A nanobody against bacterial NusG

The site on the bacterial transcription termination/antitermination protein NusG poses a mixed chemical problem. Its helices and loops present aromatic and aliphatic side chains alongside charged groups and exposed backbone. A binder has to cover the nonpolar surface while compensating any polar group that it strips of water.

Target sequence: MVKSWYVVHTRAGQEKKVKSLLDHFIKQGESNIFEVIVPTEEITEIVKGQRKISPREFLPGYILVKMDFNEEIWYRIQSIPGVLDILGEGNMPTPLPEEEIQTLLNVLEEKKKPAPRLEFEKGEHIEIKDGPFANFSGIIKEVKPDKEKLKVSVFIFGRATLVELEYWQVEKV

Starting nanobody: QLQLVESGGGLVQAGGSMRLSCAASRNIGYYNPGWHRQAPGKQRELVAKIVDDETVYADSVKGRFTISRDNTKNTVYLQMNSLKVEDTAVYYCAALDLETFDLYWGQGTQVTVSS

Computed backbone of the complex, before any changes:
Amino acid sequence: MVKSWYVVHTRAGQEKKVKSLLDHFIKQGESNIFEVIVPTEEITEIVKGQRKISPREFLPGYILVKMDFNEEIWYRIQSIPGVLDILGEGNMPTPLPEEEIQTLLNVLEEKKKPAPRLEFEKGEHIEIKDGPFANFSGIIKEVKPDKEKLKVSVFIFGRATLVELEYWQVEKV
Amino acid sequence: QLQLVESGGGLVQAGGSMRLSCAASRNIGYYNPGWHRQAPGKQRELVAKIVDDETVYADSVKGRFTISRDNTKNTVYLQMNSLKVEDTAVYYCAALDLETFDLYWGQGTQVTVSS
């Protein structure tokens, strides 16, 4: 019997529930199912001045299941809450070729790499990209790296004015 | 351990209606029930299933078939309307035990749609 990867179509939002159920069956000794992957990518966002890595589903409504396929497993998977079908041709599930699954897994690994961390130093020149001061230039006077905020001196209102900006609002020149 | 017994099959003219019943030997509320069918020379295919309070249908039967259950009678139903000759098949009741991943089947009931 050949272990192959299949694409299981789920209702959107049910991917992790289906994975959890299948993982539970594997743990309890299911001999025909070996691995379940919910395709996700990691994104970097700044929340309250801190860098946060958050998962985002790469293929909503789809999961990957490595299994030793037979009709009985097919019927069992179709009966799982949240599962719509297993993708295939002519109403029969067909496996992903090994090359295609390796390509997909490699893409998922590349998307898990965190974005480069933005670093700023006092005295750097920046251009404001967003907010009421967009398109103004300024000089960094203080860096608050724990909150990913900057105090920037910008010439406005007829004088040098300190404004507080977030890292994403500025660009180095 | 779970026993499923289908009834209600038989001969019906195209355009007609038929209701299948599936009696369960235990509380059907602990299982995810569904109906499958197998036409001569074809693979068995899912027709309809109940997941919690949601129903899912094969495209070929949407709008014509309705699955339902009565947990107090431990019975699952398949109401089939506007029947077509291509609906001719043996219909099987099935139920998945979510705790054990065991799938239970009934013996099947023949539905024959004549033109």
């Amino acid at each position: 019997m050949v272990k192959s990867w299949y694409v299981v179509h789920t209702r959107a939002g049910q991917e992790k529930k289906v994975k959890s159920l299948l993982d539970h069956f594997i743990k309890q000794g299911e001999s025909n199912i070996f691995e379940v992957i919910v395709p996700t990518e990691e994104i970097t966002e700044i929340v309250k001045g801190q860098r946060k890595i958050s998962p985002r589903e790469f293929l909503p409504g789809y999961i990957l299941v490595k299994m030793d396929f037979n009709e009985e497993i097919w019927y069992r998977i179709q009966s799982i809450p949240g599962v719509l079908d297993i993708l295939g041709e002519g109403n029969m599930p067909t496996p992903l070729p090994e090359e295609e699954i390796q390509t997909l897994l490699n893409v998922l690994e590349e998307k898990k790499k965190p974005a480069p961390r933005l670093e700023f130093e006092k005295g750097e020149h920046i251009e404001i990209k967003d907010g009421p001061f967009a398109n103004f230039s300024g000089i960094i006077k203080e860096v608050k790296p724990d909150k990913e905020k900057l105090k920037v001196s910008v010439f406005i209102f007829g004088r040098a004015t300190l404004v507080e900006l977030e890292y994403w609002q500025v660009e180095k020149v | 351990q779970l026993q499923l017994v289908e009834s209600g099959g038989g001969l019906v003219q195209a355009g007609g209606s038929m209701r299948l019943s599936c009696a369960a030997s235990r509380n059907i509320g602990y299982y995810n029930p569904g109906w499958h069918r197998q036409a001569p020379g074809k693979q068995r295919e899912l027709v309809a299933k109940i997941v919690d309070d949601e129903t899912v249908y094969a495209d070929s039967v949407k709008g014509r078939f309705t699955i339902s259950r009565d947990n107090t009678k431990n019975t699952v139903y398949l109401q089939m309307n506007s029947l077509k000759v291509e609906d001719t098949a043996v219909y099987y009741c099935a139920a998945l035990d979510l705790e054990t991943f065991d799938l239970y089947w009934g013996q099947g009931t023949q539905v024959t749609v004549s033109s």

All structures and outcomes here are computed, and none is measured. Residues are numbered sequentially along each chain, without an antibody numbering scheme. Each candidate is built on the template, meaning the best design so far.

In the starting model, binder framework residues H36, R44 and W105 lie against target Y75. CDR1 and CDR2 meet the loop around target P81, and CDR3 reaches across target R76 and I80.

The first candidate is E54->D in CDR2, where the glutamate forms a salt bridge with target R11. The variant shows better predicted binding. D54 keeps the bridge and also rests against R11, while binder L46, T55 and V56 gain contacts with target Q78, R11 and L84, respectively. The shorter acid probably draws CDR2 closer. D54 enters the template.

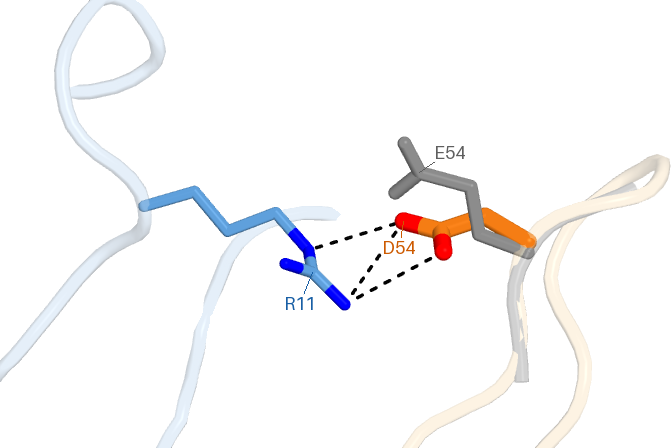
E54->D beside target R11, with the old side chain gray, the new one orange and target residues blue. Dashes in these pictures mark polar contacts in a single prediction; some don't hold up in repeat predictions, and the text doesn't count them.

K49->L replaces a CDR2 lysine that lies along target Q78 and hydrogen bonds to the backbone of Q78, I80 and V83. Set against the template, the variant is predicted to be a far weaker binder. The model cannot place it reliably, so there are no new contacts to read. Leucine has no side-chain donor for backbone carbonyls, which probably costs the binder an anchor. K49 stays.

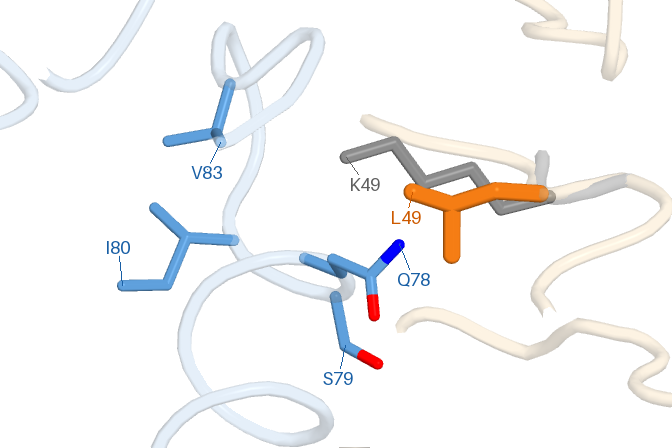
K49->L overlaid on the template's pose, with target Q78, S79, I80 and V83.

V56->Y enlarges a CDR2 residue that touches target L84. In this variant, the modelled interaction is preserved at about the same strength. Y56 still touches L84 and adds a hydrogen bond to its backbone, which may only repay the cost of displacing water. The template keeps V56.

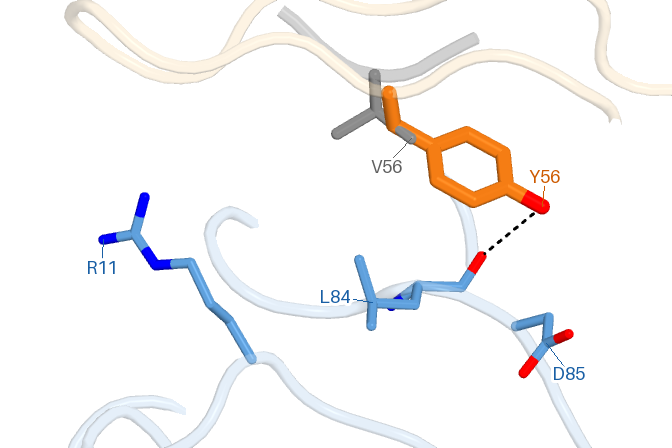
V56->Y with target R11, L84 and D85.

L98->W alters a CDR3 leucine that rests on target P81. Predicted binding goes down. W98 finds no lasting contact, and the interface shifts. Binder V51 leaves target P81, binder L46 leaves target Q78, and binder K49 trades its bond to the backbone of target I80 for one to L84. The indole seems too bulky for this spot, and L98 stays.

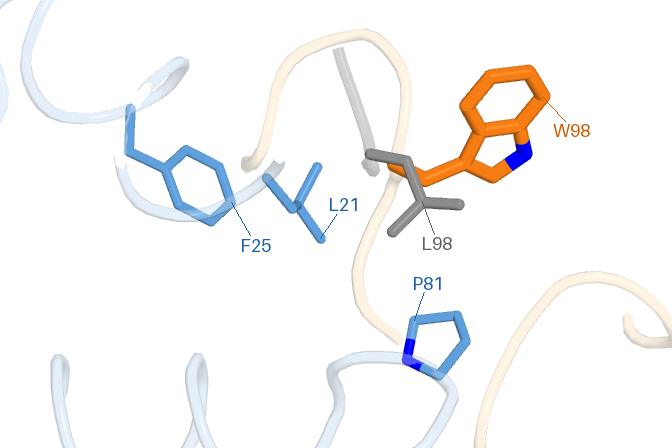
L98->W with target L21, F25 and P81.

V51->F/F101->G changes two loops. V51 in CDR2 touches target P81, while F101 in CDR3 sits among target F25, E30, I33, I73, R76 and I80 and bonds to R76 through its backbone. Were the binder to take on both, the expected result would be improved binding. F51 lies on P81, and G101 keeps only the backbone bond. Binder E99 gains hydrogen bonds to target H24, and binder L96 loses touch with R76. An aromatic face may suit the proline, or glycine may let CDR3 resettle, but this candidate cannot separate the two. Both are carried forward.

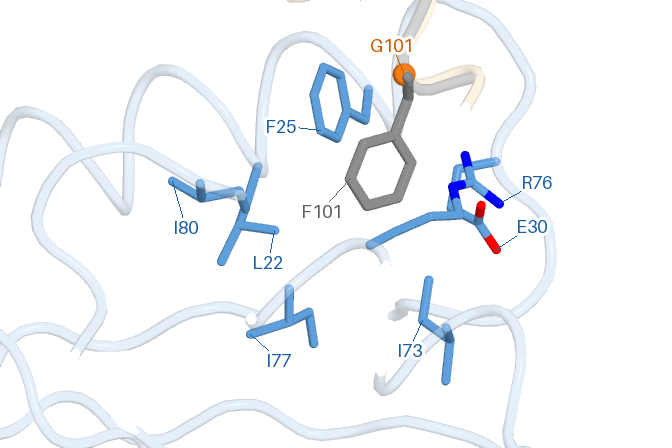
F101->G with nearby target residues, including F25, E30, I73, R76 and I80.

E99->D shortens the CDR3 residue that now bonds to target H24 through both backbone and side chain. The computed verdict is neutral. D99 makes the same bonds, and binder L96 picks up target F25. Either acid can apparently reach the histidine. The template keeps E99.

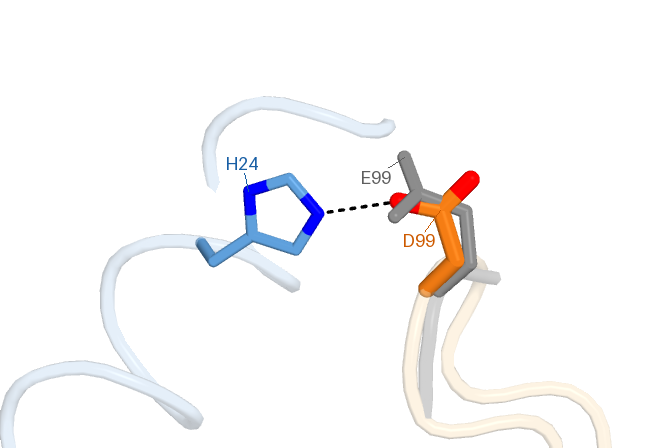
E99->D beside target H24.

G101->F restores the ring where glycine offers only a backbone bond to target R76. The variant shows essentially unchanged predicted binding. F101 regains its former contacts and binder L96 returns to R76, but binder E99 loses its side-chain bond to target H24. The contacts do not readily explain why so much packing brings no gain. The result does suggest that F51 supplied the earlier joint improvement. G101 stays.

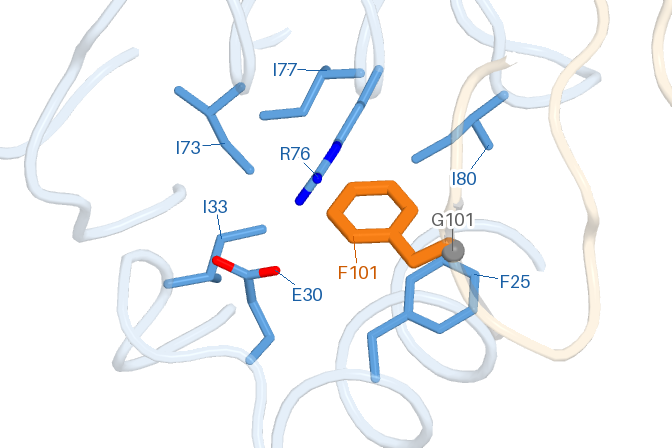
G101->F among target F25, E30, I33, I73, R76, I77 and I80.

L96->Q/G101->I changes two CDR3 positions: the leucine against target S79 and I80, and the glycine bonded to target R76. Compared with the template, this is a far weaker predicted binder, and no trustworthy pose emerges. A polar amide may sit badly against I80, or a beta-branched residue may strain the loop. Neither substitution can be singled out, and neither is kept.

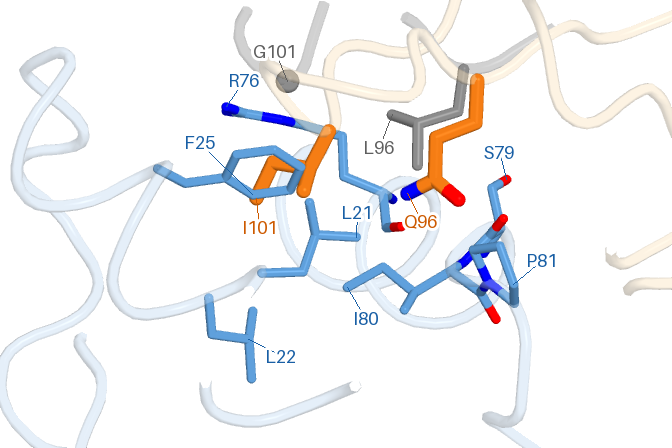
L96->Q/G101->I overlaid on the template's pose, with target residues including F25, R76, S79 and I80.

F51->L/E99->V replaces the ring on target P81 and the acid bonded to target H24. In this variant, the predicted interaction is weakened. L51 still touches P81, V99 keeps only the backbone bond to H24, and binder L103 loses target R76. Leucine may cover the proline less well than a flat ring does, though the valine could also contribute. The template is unchanged.

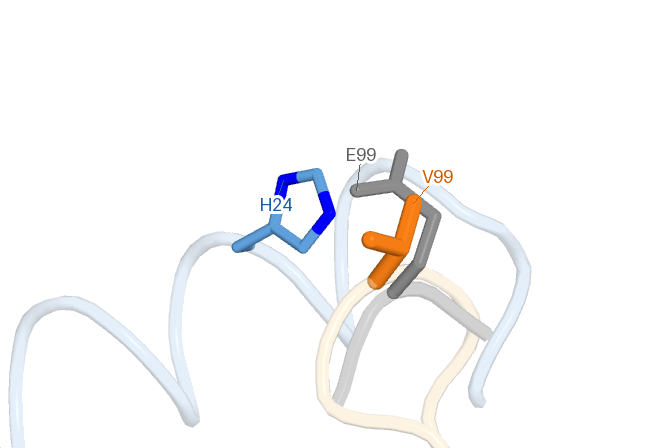
E99->V beside target H24.

N32->S shortens a CDR1 residue whose only contact in the current template is with target P81. Computed binding goes up. S32 stays on P81 and hydrogen bonds to the backbone of target S79, as asparagine does in the starting model. Binder L96 also gains target F25 and R76. The small hydroxyl side chain probably makes this bond while letting the surfaces settle closer. S32 joins the template.

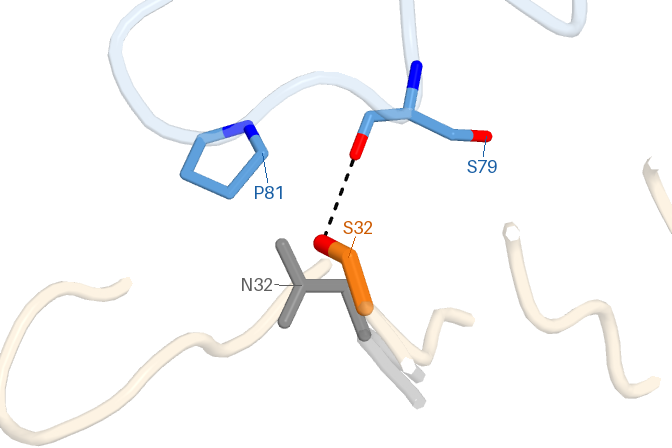
N32->S with target S79 and P81.

K49->L/L96->Q replaces the lysine bonded to the backbone of target Q78, I80 and V83, along with the leucine now touching target F25, R76, S79 and I80. Were the binder to adopt this pair, the predicted result would be a large loss of binding. The complex has no dependable geometry. Since K49->L alone had a similar effect, little is learned about Q96. Both are dropped.

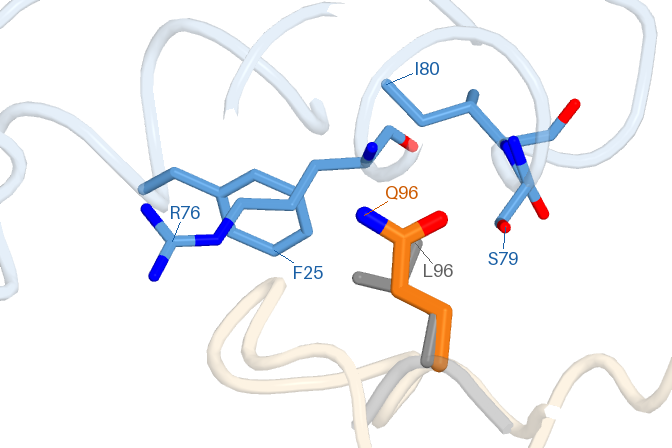
L96->Q overlaid on the template's pose, with target F25, R76, S79 and I80.

T55->V/E99->A removes two polar side chains. T55 in CDR2 bonds to target R11 through its backbone, and E99 bonds to target H24 through backbone and side chain. The predicted verdict is neutral. Both backbone bonds survive, so the side-chain bond to H24 appears dispensable. This makes F51->L the likelier cause of the loss with F51->L/E99->V, although valine and alanine need not behave alike. The template keeps T55 and E99.

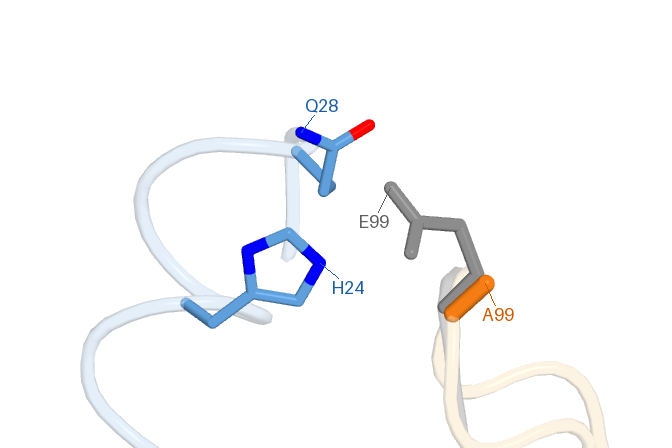
E99->A with target H24 and Q28.

F51->L/L96->Y exchanges the ring on target P81 and the leucine among target F25, R76, S79 and I80. The variant shows much poorer predicted binding, and its placement is uncertain. F51->L was part of a milder loss earlier, so tyrosine crowding the leucine's space is a plausible cause, though it is not tested alone. Neither substitution is kept.

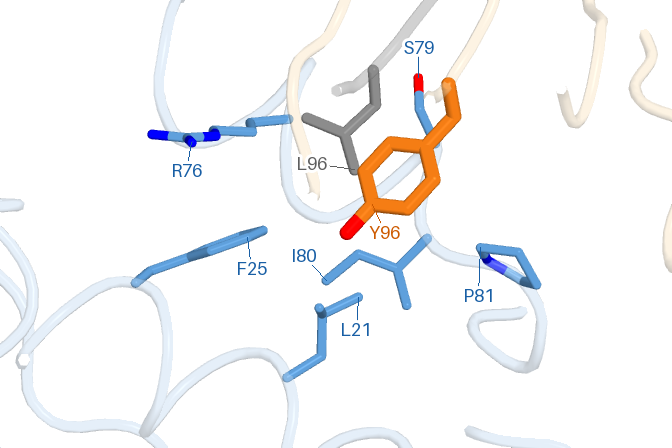
L96->Y overlaid on the template's pose, with target L21, F25, R76, S79, I80 and P81.

S32->L/E99->D changes the serine that touches target P81 and bonds to the S79 backbone, together with the acid at target H24. Set against the template, the variant is modelled as a far weaker binder. L32 touches P81 but loses the bond, while D99 keeps its bonds to H24. Binder Q43 also loses a hydrogen bond to target Y75, and binder L96 leaves target F25. E99->D alone was neutral on an earlier template, so the larger, nonpolar L32 is the likely cause. The template stands.

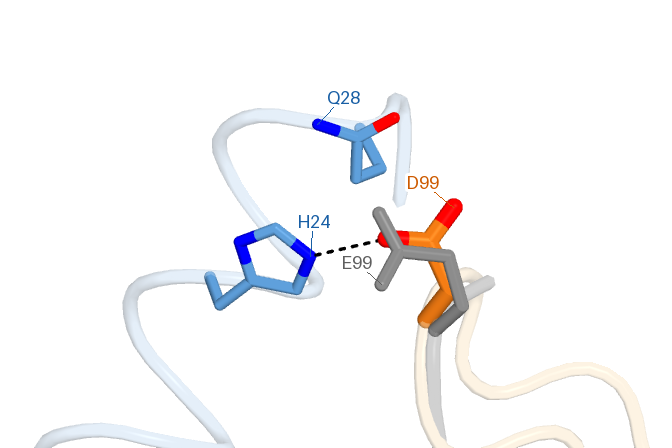
E99->D with target H24 and Q28.

F51->V/D54->E returns two CDR2 positions to their starting residues, replacing the ring on target P81 and the aspartate paired with target R11. In this variant, the computed interaction is weakened. V51 still touches P81, and E54 keeps the salt bridge but no longer rests against R11. This fits the earlier evidence for the ring and the shorter acid, though their shares of the loss are unknown. Neither reversion is kept.

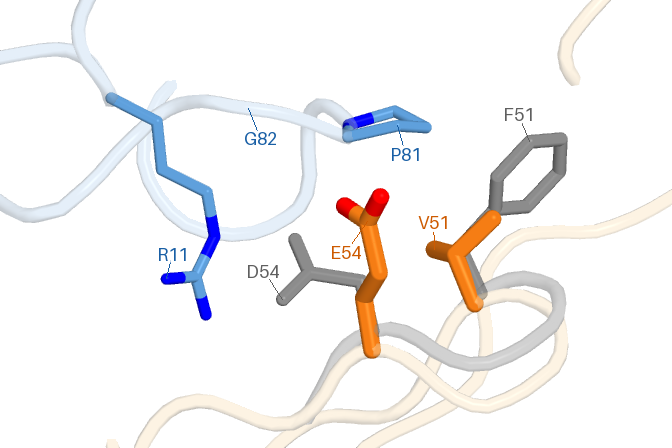
F51->V/D54->E with target R11, P81 and G82.

The best design overall carries N32->S/V51->F/E54->D/F101->G. It is predicted to bind far better than the start, and its interface is modelled with confidence.

Final sequence: QLQLVESGGGLVQAGGSMRLSCAASRNIGYYSPGWHRQAPGKQRELVAKIFDDDTVYADSVKGRFTISRDNTKNTVYLQMNSLKVEDTAVYYCAALDLETGDLYWGQGTQVTVSS

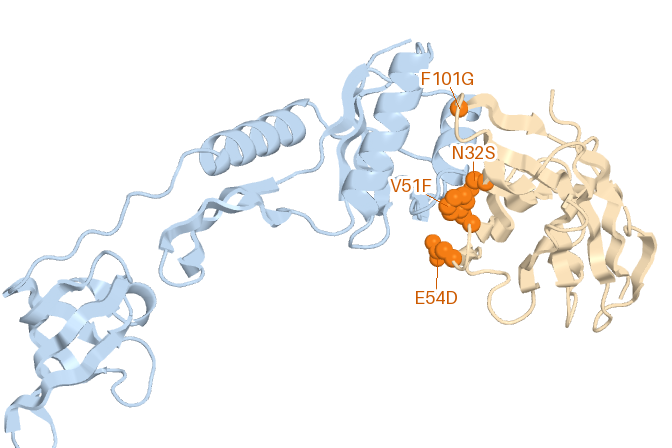
The final complex, with the target pale blue, the binder pale orange and the side chains that differ from the start as orange spheres.

The predictions favor a binder that closely fits target Q78 through V83. At binder position 49 they favor lysine, donating hydrogen bonds to the target backbone. At 32 they favor a small donor such as serine for the backbone of target S79. Around target P81 they favor an aromatic ring at binder position 51 and leucine at 98, and against target R11 they prefer aspartate to glutamate at 54. Leucine appears to suit position 96, next to target F25 and I80, though it is only ever replaced alongside another residue. The framework contacts around target Y75 persist in the final design but are untested.

Binder positions 55, 99 and 101 keep their backbone bonds with different side chains and look more tolerant, and 56 accepts valine or tyrosine. Added contacts at 56 or 101 bring no predicted gain. The predictions argue against leucine at 49 and tryptophan at 98, and probably against a bulky nonpolar residue at 32, a smaller aliphatic one at 51, and glutamine or tyrosine at 96.